# Fitting a nanobody to an OmpA family protein

The site on this OmpA family protein poses a mixed chemical problem: hydrophobic side chains lie among charged ones on a helix, next to an acidic loop. A binder has to cover the oily surface while finding partners for the polar groups it shields from water.

Target sequence: MHRRTLSLLALLPLLGACANLNRDPAAEPVRVVFFNEDSDTLDAPARAVVQSAAEAAARFSNVRVNVFGYAGPVGGAAFNRALSEERARHVSELLRQYGVPAERVFILGRGEVPFDMAPVESRRVEIRLATP

Starting nanobody: QVQLQESGGGLVQPGGSLRLSCAASGFTFSTSIMSWVRQAPGEGREWVSSIFYRRGRTYYADSVKGRFTIARDNVKNTLYLLMDSLKSDDTAVYYCARFNGNTEAPSSWGQGTQVTVSS

Here is the predicted structure of the unmutated complex.
């Protein structure tokens, strides 16, 4: 019975409404997951970041969840590509455990990135929401 | 102290096969990223293959994909490289290498084992 709402449409002032109709997954902040130096395991704070990404994705009926793996600039390019892919796979598995449908998760290994920050920051995965 | 000892190298004809082994001690083998790296005479080091501990995923350089198989035995703390369809370009010293999940260089290396493919 919402037809009378001046709104029915309803819901929350519908519009701001236009905001609801124009929600853009790409406007979500990029979420960054850091890996510990001595393993590619994720600690509890890192897992909470992944869970936050999964919860954000659940707010969209149609969303692409891009998972970008990174590795530092040292080491061979082929190995760093493999490492960045493995990191992205780990995060993607957690996203699925937190309820993101597998068909919405896309894994991208980025390999080496320019080192212009502390070495710990190169041990990361970025989770970016986007329109399919 | 970390120890990595490679063995199983030797002289083989093109098209032949070898199995390399790496005995590991002094660290938690089962949770380490283990790799094979090779160095041909006068060349830099080339990553060959890695095996990760999560789900045992394996990765290979394009130059060896389809011909080489990396494996690990976490009970015996031993890393393997099964090399089939060997070519003269595979001639190198093969090193077992350990990574601690770091994106830098390997944290430990073995002494290497020579593989020679002669035609």
């Amino acid at each position: 019975m919402h037809r009378r709402t001046l709104s029915l449409l309803a819901l929350l002032p519908l519009l701001g409404a236009c905001a609801n109709l124009n929600r853009d997954p790409a406007a979500e902040p990029v979420r960054v997951v850091f890996f510990n130096e001595d393993s590619d395991t994720l600690d509890a704070p890192a897992r909470a970041v992944v869970q936050s990404a999964a919860e954000a994705a659940a707010r969209f009926s149609n969303v692409r969840v891009n998972v970008f793996g990174y590795a530092g600039p040292v080491g061979g390019a082929a190995f760093n590509r493999a490492l960045s892919e493995e990191r992205a796979r780990h995060v993607s598995e957690l996203l699925r455990q937190y309820g993101v449908p597998a068909e919405r998760v896309f894994i991208l290994g980025r390999g080496e990135v320019p080192f212009d920050m502390a070495p710990v920051e190169s041990r990361r995965v970025e989770i970016r929401l986007a329109t399919p | 102290q970390v120890q990595l000892q490679e063995s199983g190298g030797g002289l083989v004809q093109p098209g032949g096969s070898l199995r390399l082994s790496c005995a590991a001690s002094g660290f938690t083998f089962s949770t380490s990223i283990m790799s094979w790296v090779r160095q041909a005479p006068g060349e830099g080091r080339e990553w060959v293959s890695s095996i990760f501990y999560r789900r045992g995923r394996t990765y290979y350089a394009d130059s060896v994909k389809g011909r080489f198989t990396i494996a690990r035995d976490n009970v015996k703390n031993t890393l393997y490289l099964l090399m089939d369809s060997l070519k003269s370009d595979d001639t190198a010293v093969y090193y077992c290498a350990r990574f601690n999940g770091n994106t830098e260089a390997p944290s430990s290396w073995g002494q290497g084992t020579q593989v020679t493919v002669s035609s």

All structures and binding effects here are predicted by computation, not measured in a laboratory. Numbering runs sequentially along each chain. Every replacement is made in the parent sequence, the best nanobody so far, whose binding loops are CDR1, CDR2 and CDR3.

## Trial 1

Is Arg54 to Gly, with Phe99 to Tyr and Asn102 to Ser, a predicted improvement or regression? An improvement, and it becomes the parent sequence. CDR2 loses Arg54's salt bridge to target Glu93, but in CDR3, Tyr99 hydrogen-bonds to target Arg87 and Ser102 to target Glu37. The pose shifts, and binder Glu104 also pairs with Arg87. No single replacement can be credited.

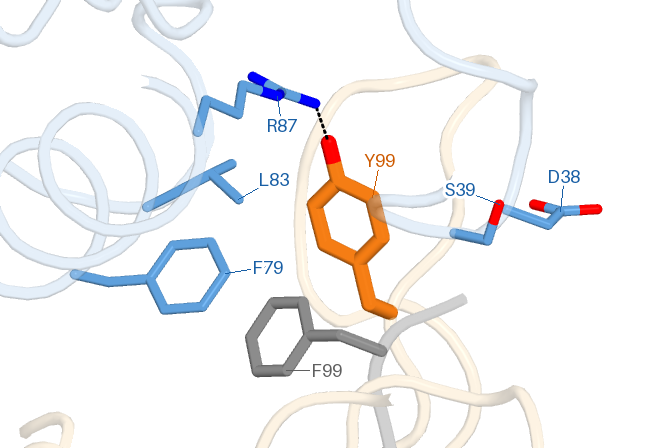
Phe99 to Tyr, with the old side chain gray, the new one orange, and target residues including Phe79 and Arg87 blue. Dashes in these pictures mark polar contacts in a single prediction; a bond that most other predictions lack is treated as absent in the text.

## Trial 2

Are Ile33 to Asn, Arg57 to Asn and Ala105 to Asn together an upgrade or a downgrade? A steep predicted downgrade, with no reliable pose. In the parent sequence, Ile33 and Ala105 rest against target Ser39 and Val74, while Arg57 pairs with target Glu86 and Glu93. Neutral asparagine cannot form those salt bridges, though any of the three replacements may be responsible.

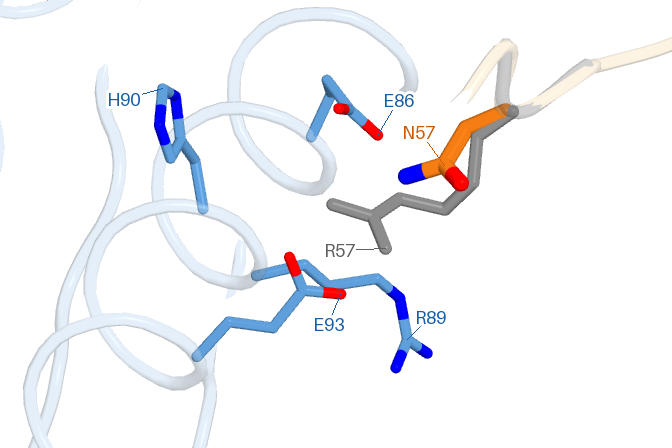
Arg57 to Asn, overlaid on the earlier pose, near target Glu86, Arg89 and Glu93.

## Trial 3

Would you keep Ser50 to Leu or drop it? Drop it; predicted binding suffers badly. This CDR2 serine only grazes target Phe79, and the variant finds no convincing placement, suggesting too little room for leucine.

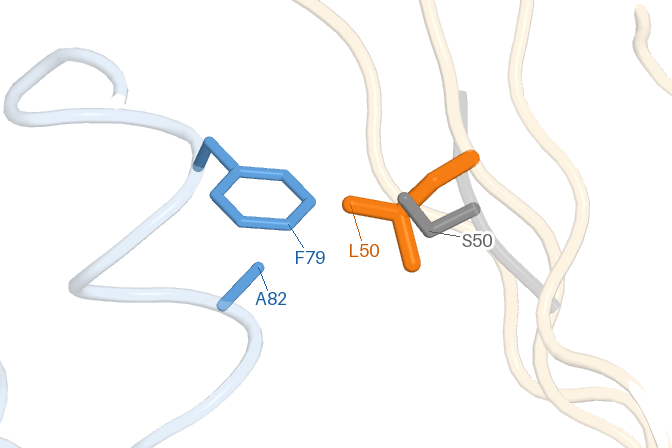
Ser50 to Leu beside target Phe79 and Ala82.

## Trial 4

Does Ser32 to His with Phe52 to Arg improve binding or set it back? Predicted binding falls far back, and the pose is uncertain. Ser32 in CDR1 only brushes target Asp38, whereas Phe52 in CDR2 lies against target Asp40, Leu83 and Glu86. Burying a charge beside that leucine is a plausible but unisolated cause.

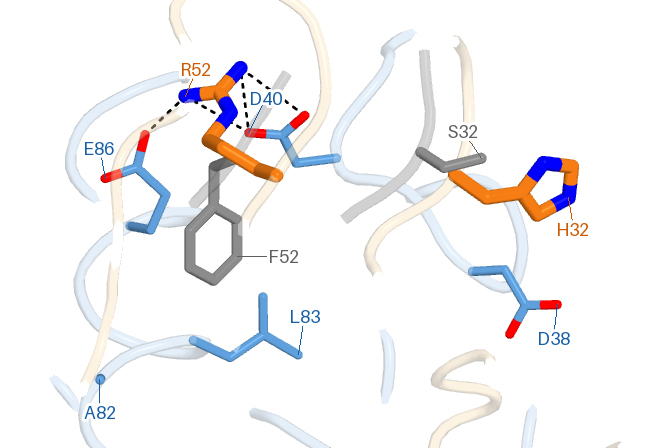
Phe52 to Arg and Ser32 to His near target Asp38, Leu83 and Glu86.

## Trial 5

Is Tyr99 to Phe with Ser102 to Lys an upgrade or a downgrade? A predicted upgrade, and both carry forward. Phe99 still covers target Phe79 and Leu83 but lacks the hydroxyl that bonded to Arg87. Lys102 gives up serine's hydrogen bonds to target Glu37 and only skims it. These contacts do not explain the gain, though attraction to the acidic loop may contribute.

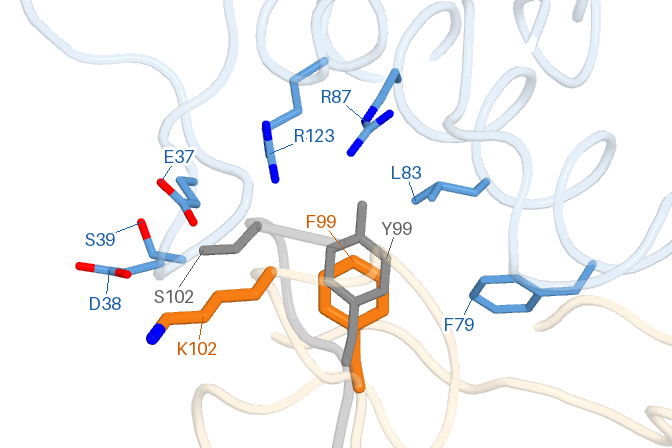
Tyr99 to Phe and Ser102 to Lys near target Glu37, Phe79 and Arg87.

## Trial 6

Should Ala105 to Tyr stay or go? It should go; computed binding is far poorer, with no dependable pose. The methyl group of this CDR3 alanine sits against target Val74, where an aromatic ring probably cannot fit.

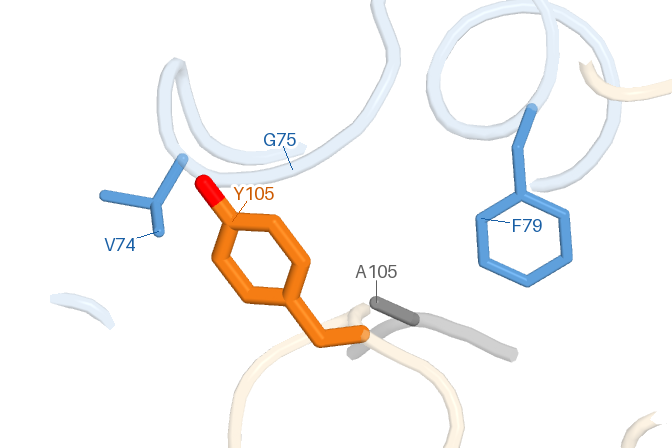
Ala105 to Tyr beside target Val74, Gly75 and Phe79.

## Trial 7

Is Lys102 to Asp with Glu104 to Tyr an improvement or a regression? A large predicted regression, leaving the pose unresolved. Glu104 in CDR3 forms salt bridges with target Arg87 and Arg123, and hydrogen bonds with Ser122 and the Gly72 backbone. Tyrosine removes that charge, while aspartate brings a negative one near target Glu37. Either could hurt.

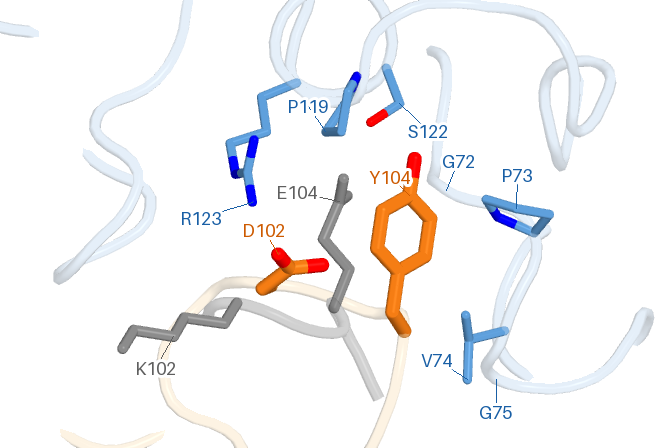
Glu104 to Tyr and Lys102 to Asp, overlaid on the earlier pose, near target Gly72, Ser122 and Arg123.

## Trial 8

Is Tyr53 to Pro an upgrade or a downgrade? Neither; it is a predicted sideways move, and the parent sequence stands. Tyr53 in CDR2 leans on target Thr41, while proline makes no lasting contact, so the ring seems to contribute little.

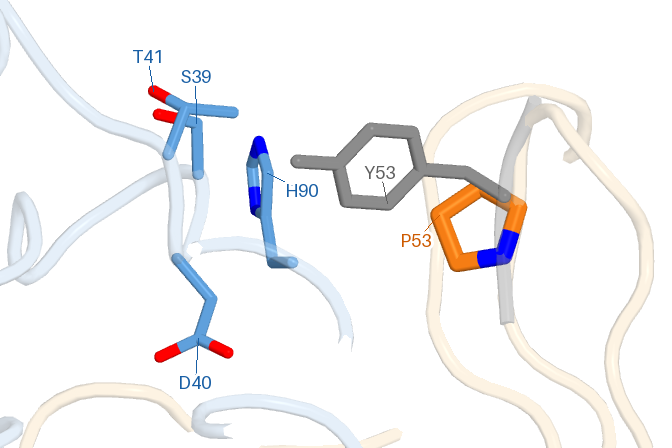
Tyr53 to Pro near target Ser39, Asp40 and Thr41.

## Trial 9

Would you keep or drop Tyr53 to Gln? Keep it; modelled binding improves. Contact with target Thr41 gives way to a hydrogen bond with the backbone of target Ser39. A flexible amide appears to suit this polar loop better than tyrosine or proline.

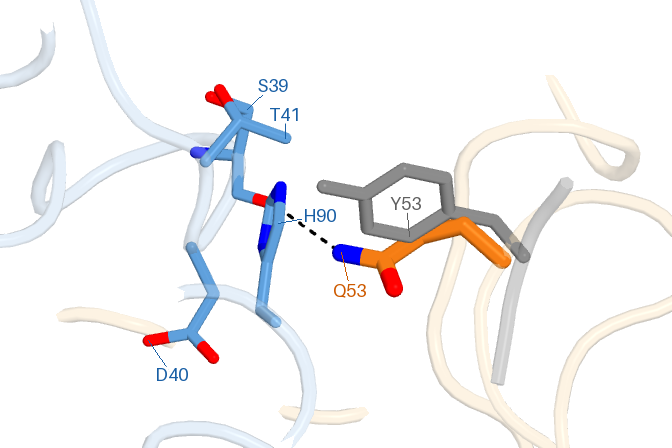
Tyr53 to Gln near target Ser39, Asp40 and Thr41.

## Trial 10

Does Phe52 to Val bring an improvement or a regression? A severe predicted regression, without a trustworthy pose. Valine is hydrophobic but probably too short to reach across target Leu83 and Glu86 as the ring does.

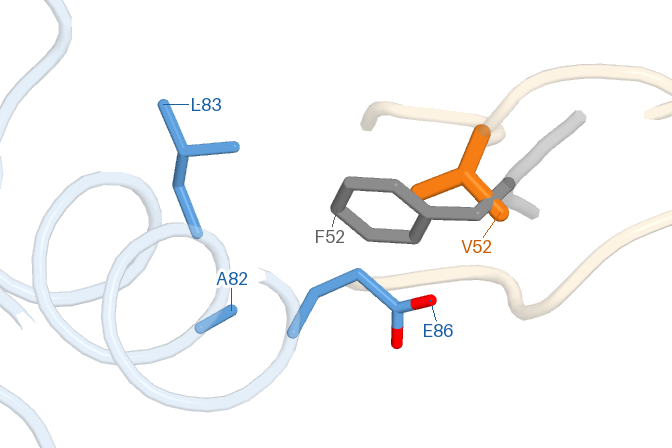
Phe52 to Val beside target Ala82, Leu83 and Glu86.

## Trial 11

Does Glu104 to Trp upgrade or downgrade binding? It is a major computed downgrade, and no clear pose emerges. Glutamate pairs with target Arg87 and accepts hydrogen bonds from target Gly72 and Ser122. Tryptophan cannot reproduce this network and may also crowd it.

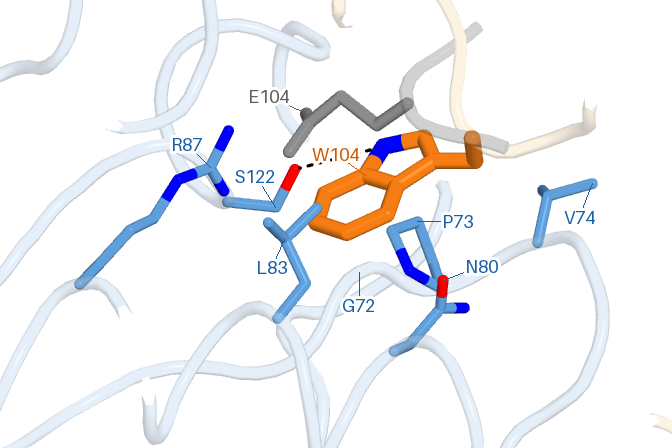
Glu104 to Trp among target Gly72, Arg87 and Ser122.

## Trial 12

Is Gly54 to Tyr one to keep or to drop? One to keep; expected binding improves. Glycine makes no steady contact, but tyrosine lies against target His90 and Glu93, probably adding useful packing on the helix. The backbones of binder Tyr54 and Gln53 now hydrogen-bond to target Asp40, while Gln53 releases target Ser39.

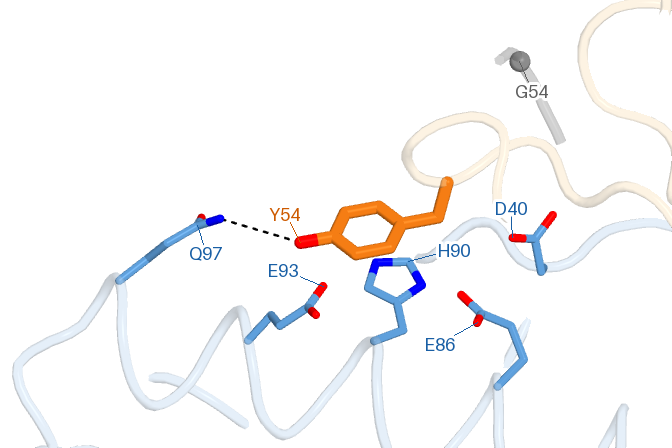
Gly54 to Tyr, with the old binder overlaid on the new pose, near target Asp40, His90 and Glu93.

## Trial 13

Is Ser32 to Asn with Tyr54 to Arg an improvement or a regression? A large predicted regression. Arg54 gains a salt bridge to target Glu93 and a hydrogen bond to His90, but loses the backbone bond to Asp40. Asn32 holds no steady contact, and binder Ile33 and Phe52 leave the acidic loop. The losses apparently outweigh the gains.

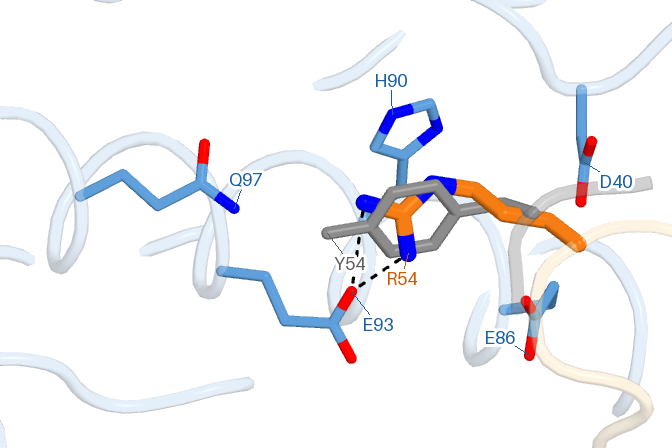
Tyr54 to Arg near target Asp40, His90 and Glu93.

## Trial 14

Is Tyr59 to Ser an upgrade or a downgrade? A sharp modelled downgrade. This CDR2 tyrosine spans target Ala82, Glu85 and Glu86, hydrogen-bonding to the last. Serine scarcely reaches Ala82, suggesting that a hydroxyl is of little use without the ring's length and surface.

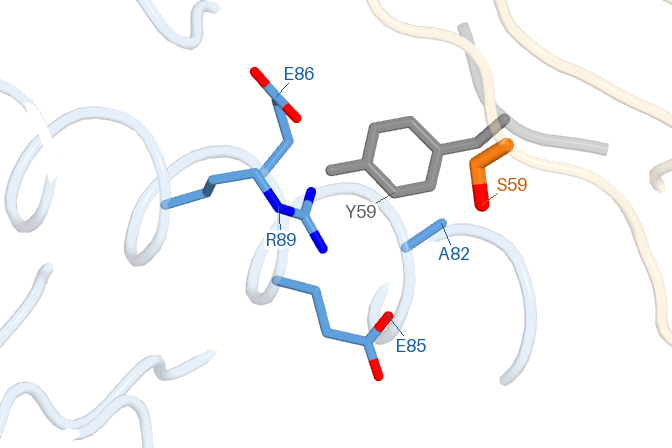
Tyr59 to Ser beside target Ala82, Glu85 and Glu86.

## Trial 15

Would you keep or drop Tyr54 to Arg on its own? Drop it; predicted binding suffers. Arginine again pairs with target Glu93, but binder positions 53 and 54 lose their backbone bonds to target Asp40. The decline is milder than in trial 13, implying that Asn32 adds to the harm there.

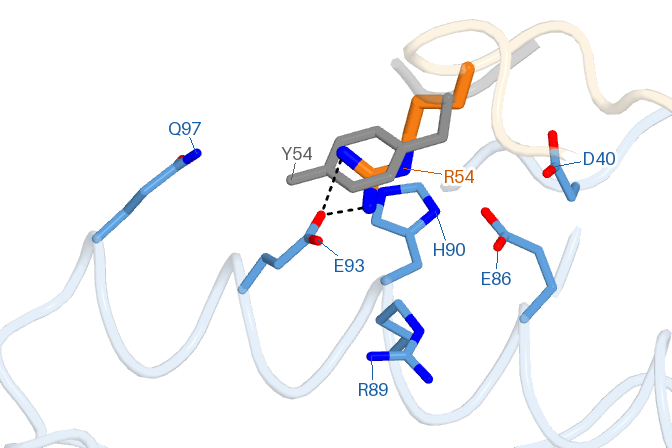
Tyr54 to Arg among target Asp40, Arg89, His90 and Glu93.

## Trial 16

Is Glu104 to Ile an improvement or a regression? A predicted regression. Isoleucine settles against target Phe79, abandoning the bonds to Gly72, Arg87 and Ser122, and binder Gly101 and Lys102 lose their bonds to the acidic loop. Hydrophobic contact seems a poor exchange for this polar network.

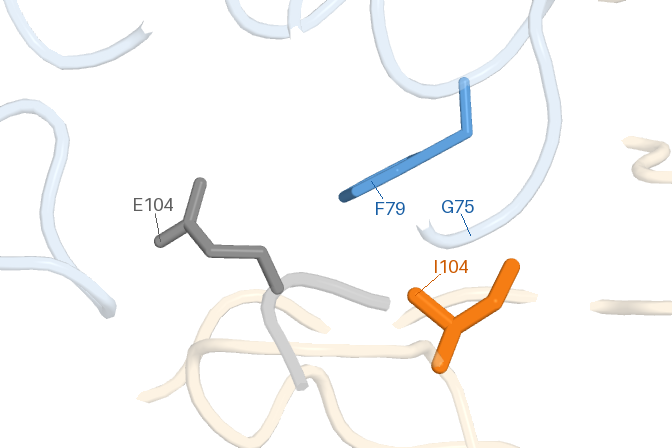
Glu104 to Ile, with the old binder overlaid on the new pose, near target Gly75 and Phe79.

## Trial 17

Is Lys102 to Asp alone an upgrade or a downgrade? A large predicted downgrade. In this parent sequence, lysine forms a salt bridge with target Glu37. Aspartate puts a like charge there and the pose shifts, so repulsion probably outweighs its new salt bridge to target Arg123.

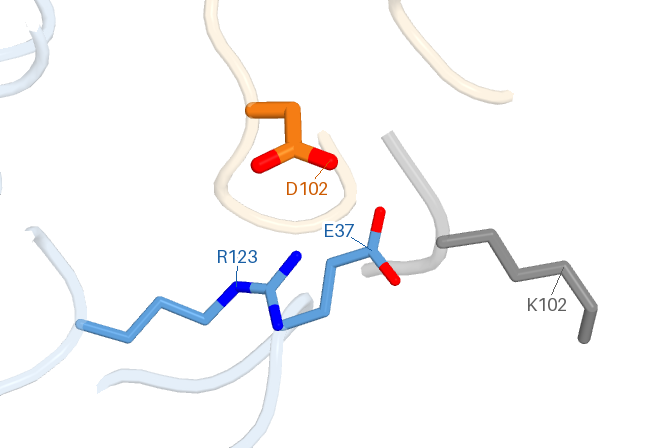
Lys102 to Asp, with the old binder overlaid on the new pose, near target Glu37 and Arg123.

## What this target wants

The best design is the variant from trial 12, predicted to bind far better than the start. It carries Tyr53 to Gln, Arg54 to Tyr and Asn102 to Lys.

Final nanobody: QVQLQESGGGLVQPGGSLRLSCAASGFTFSTSIMSWVRQAPGEGREWVSSIFQYRGRTYYADSVKGRFTIARDNVKNTLYLLMDSLKSDDTAVYYCARFNGKTEAPSSWGQGTQVTVSS

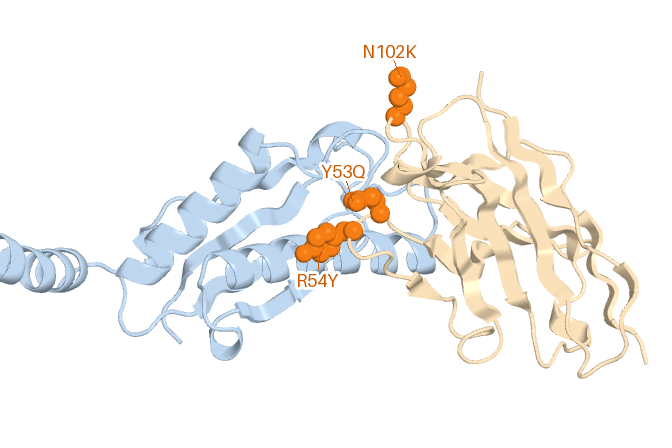
The whole final complex, with the target pale blue, the binder pale orange and the side chains that differ from the start as orange spheres.

The predictions favor aromatic side chains along the target helix, at binder positions 52, 54 and 59. Binder Phe99 and framework Trp47 cover target Phe79, and binder Arg55 and Arg57 meet the helix's glutamates, although none of these four is tested alone.

At the polar edges, the predictions favor glutamine at binder position 53 beside the acidic loop, lysine at 102 facing target Glu37, and glutamate at 104 facing target Arg87. They count against bulk at binder positions 50 and 105, short side chains at 52 and 59, arginine in place of Tyr54, a negative charge at 102 and hydrophobic replacements at 104.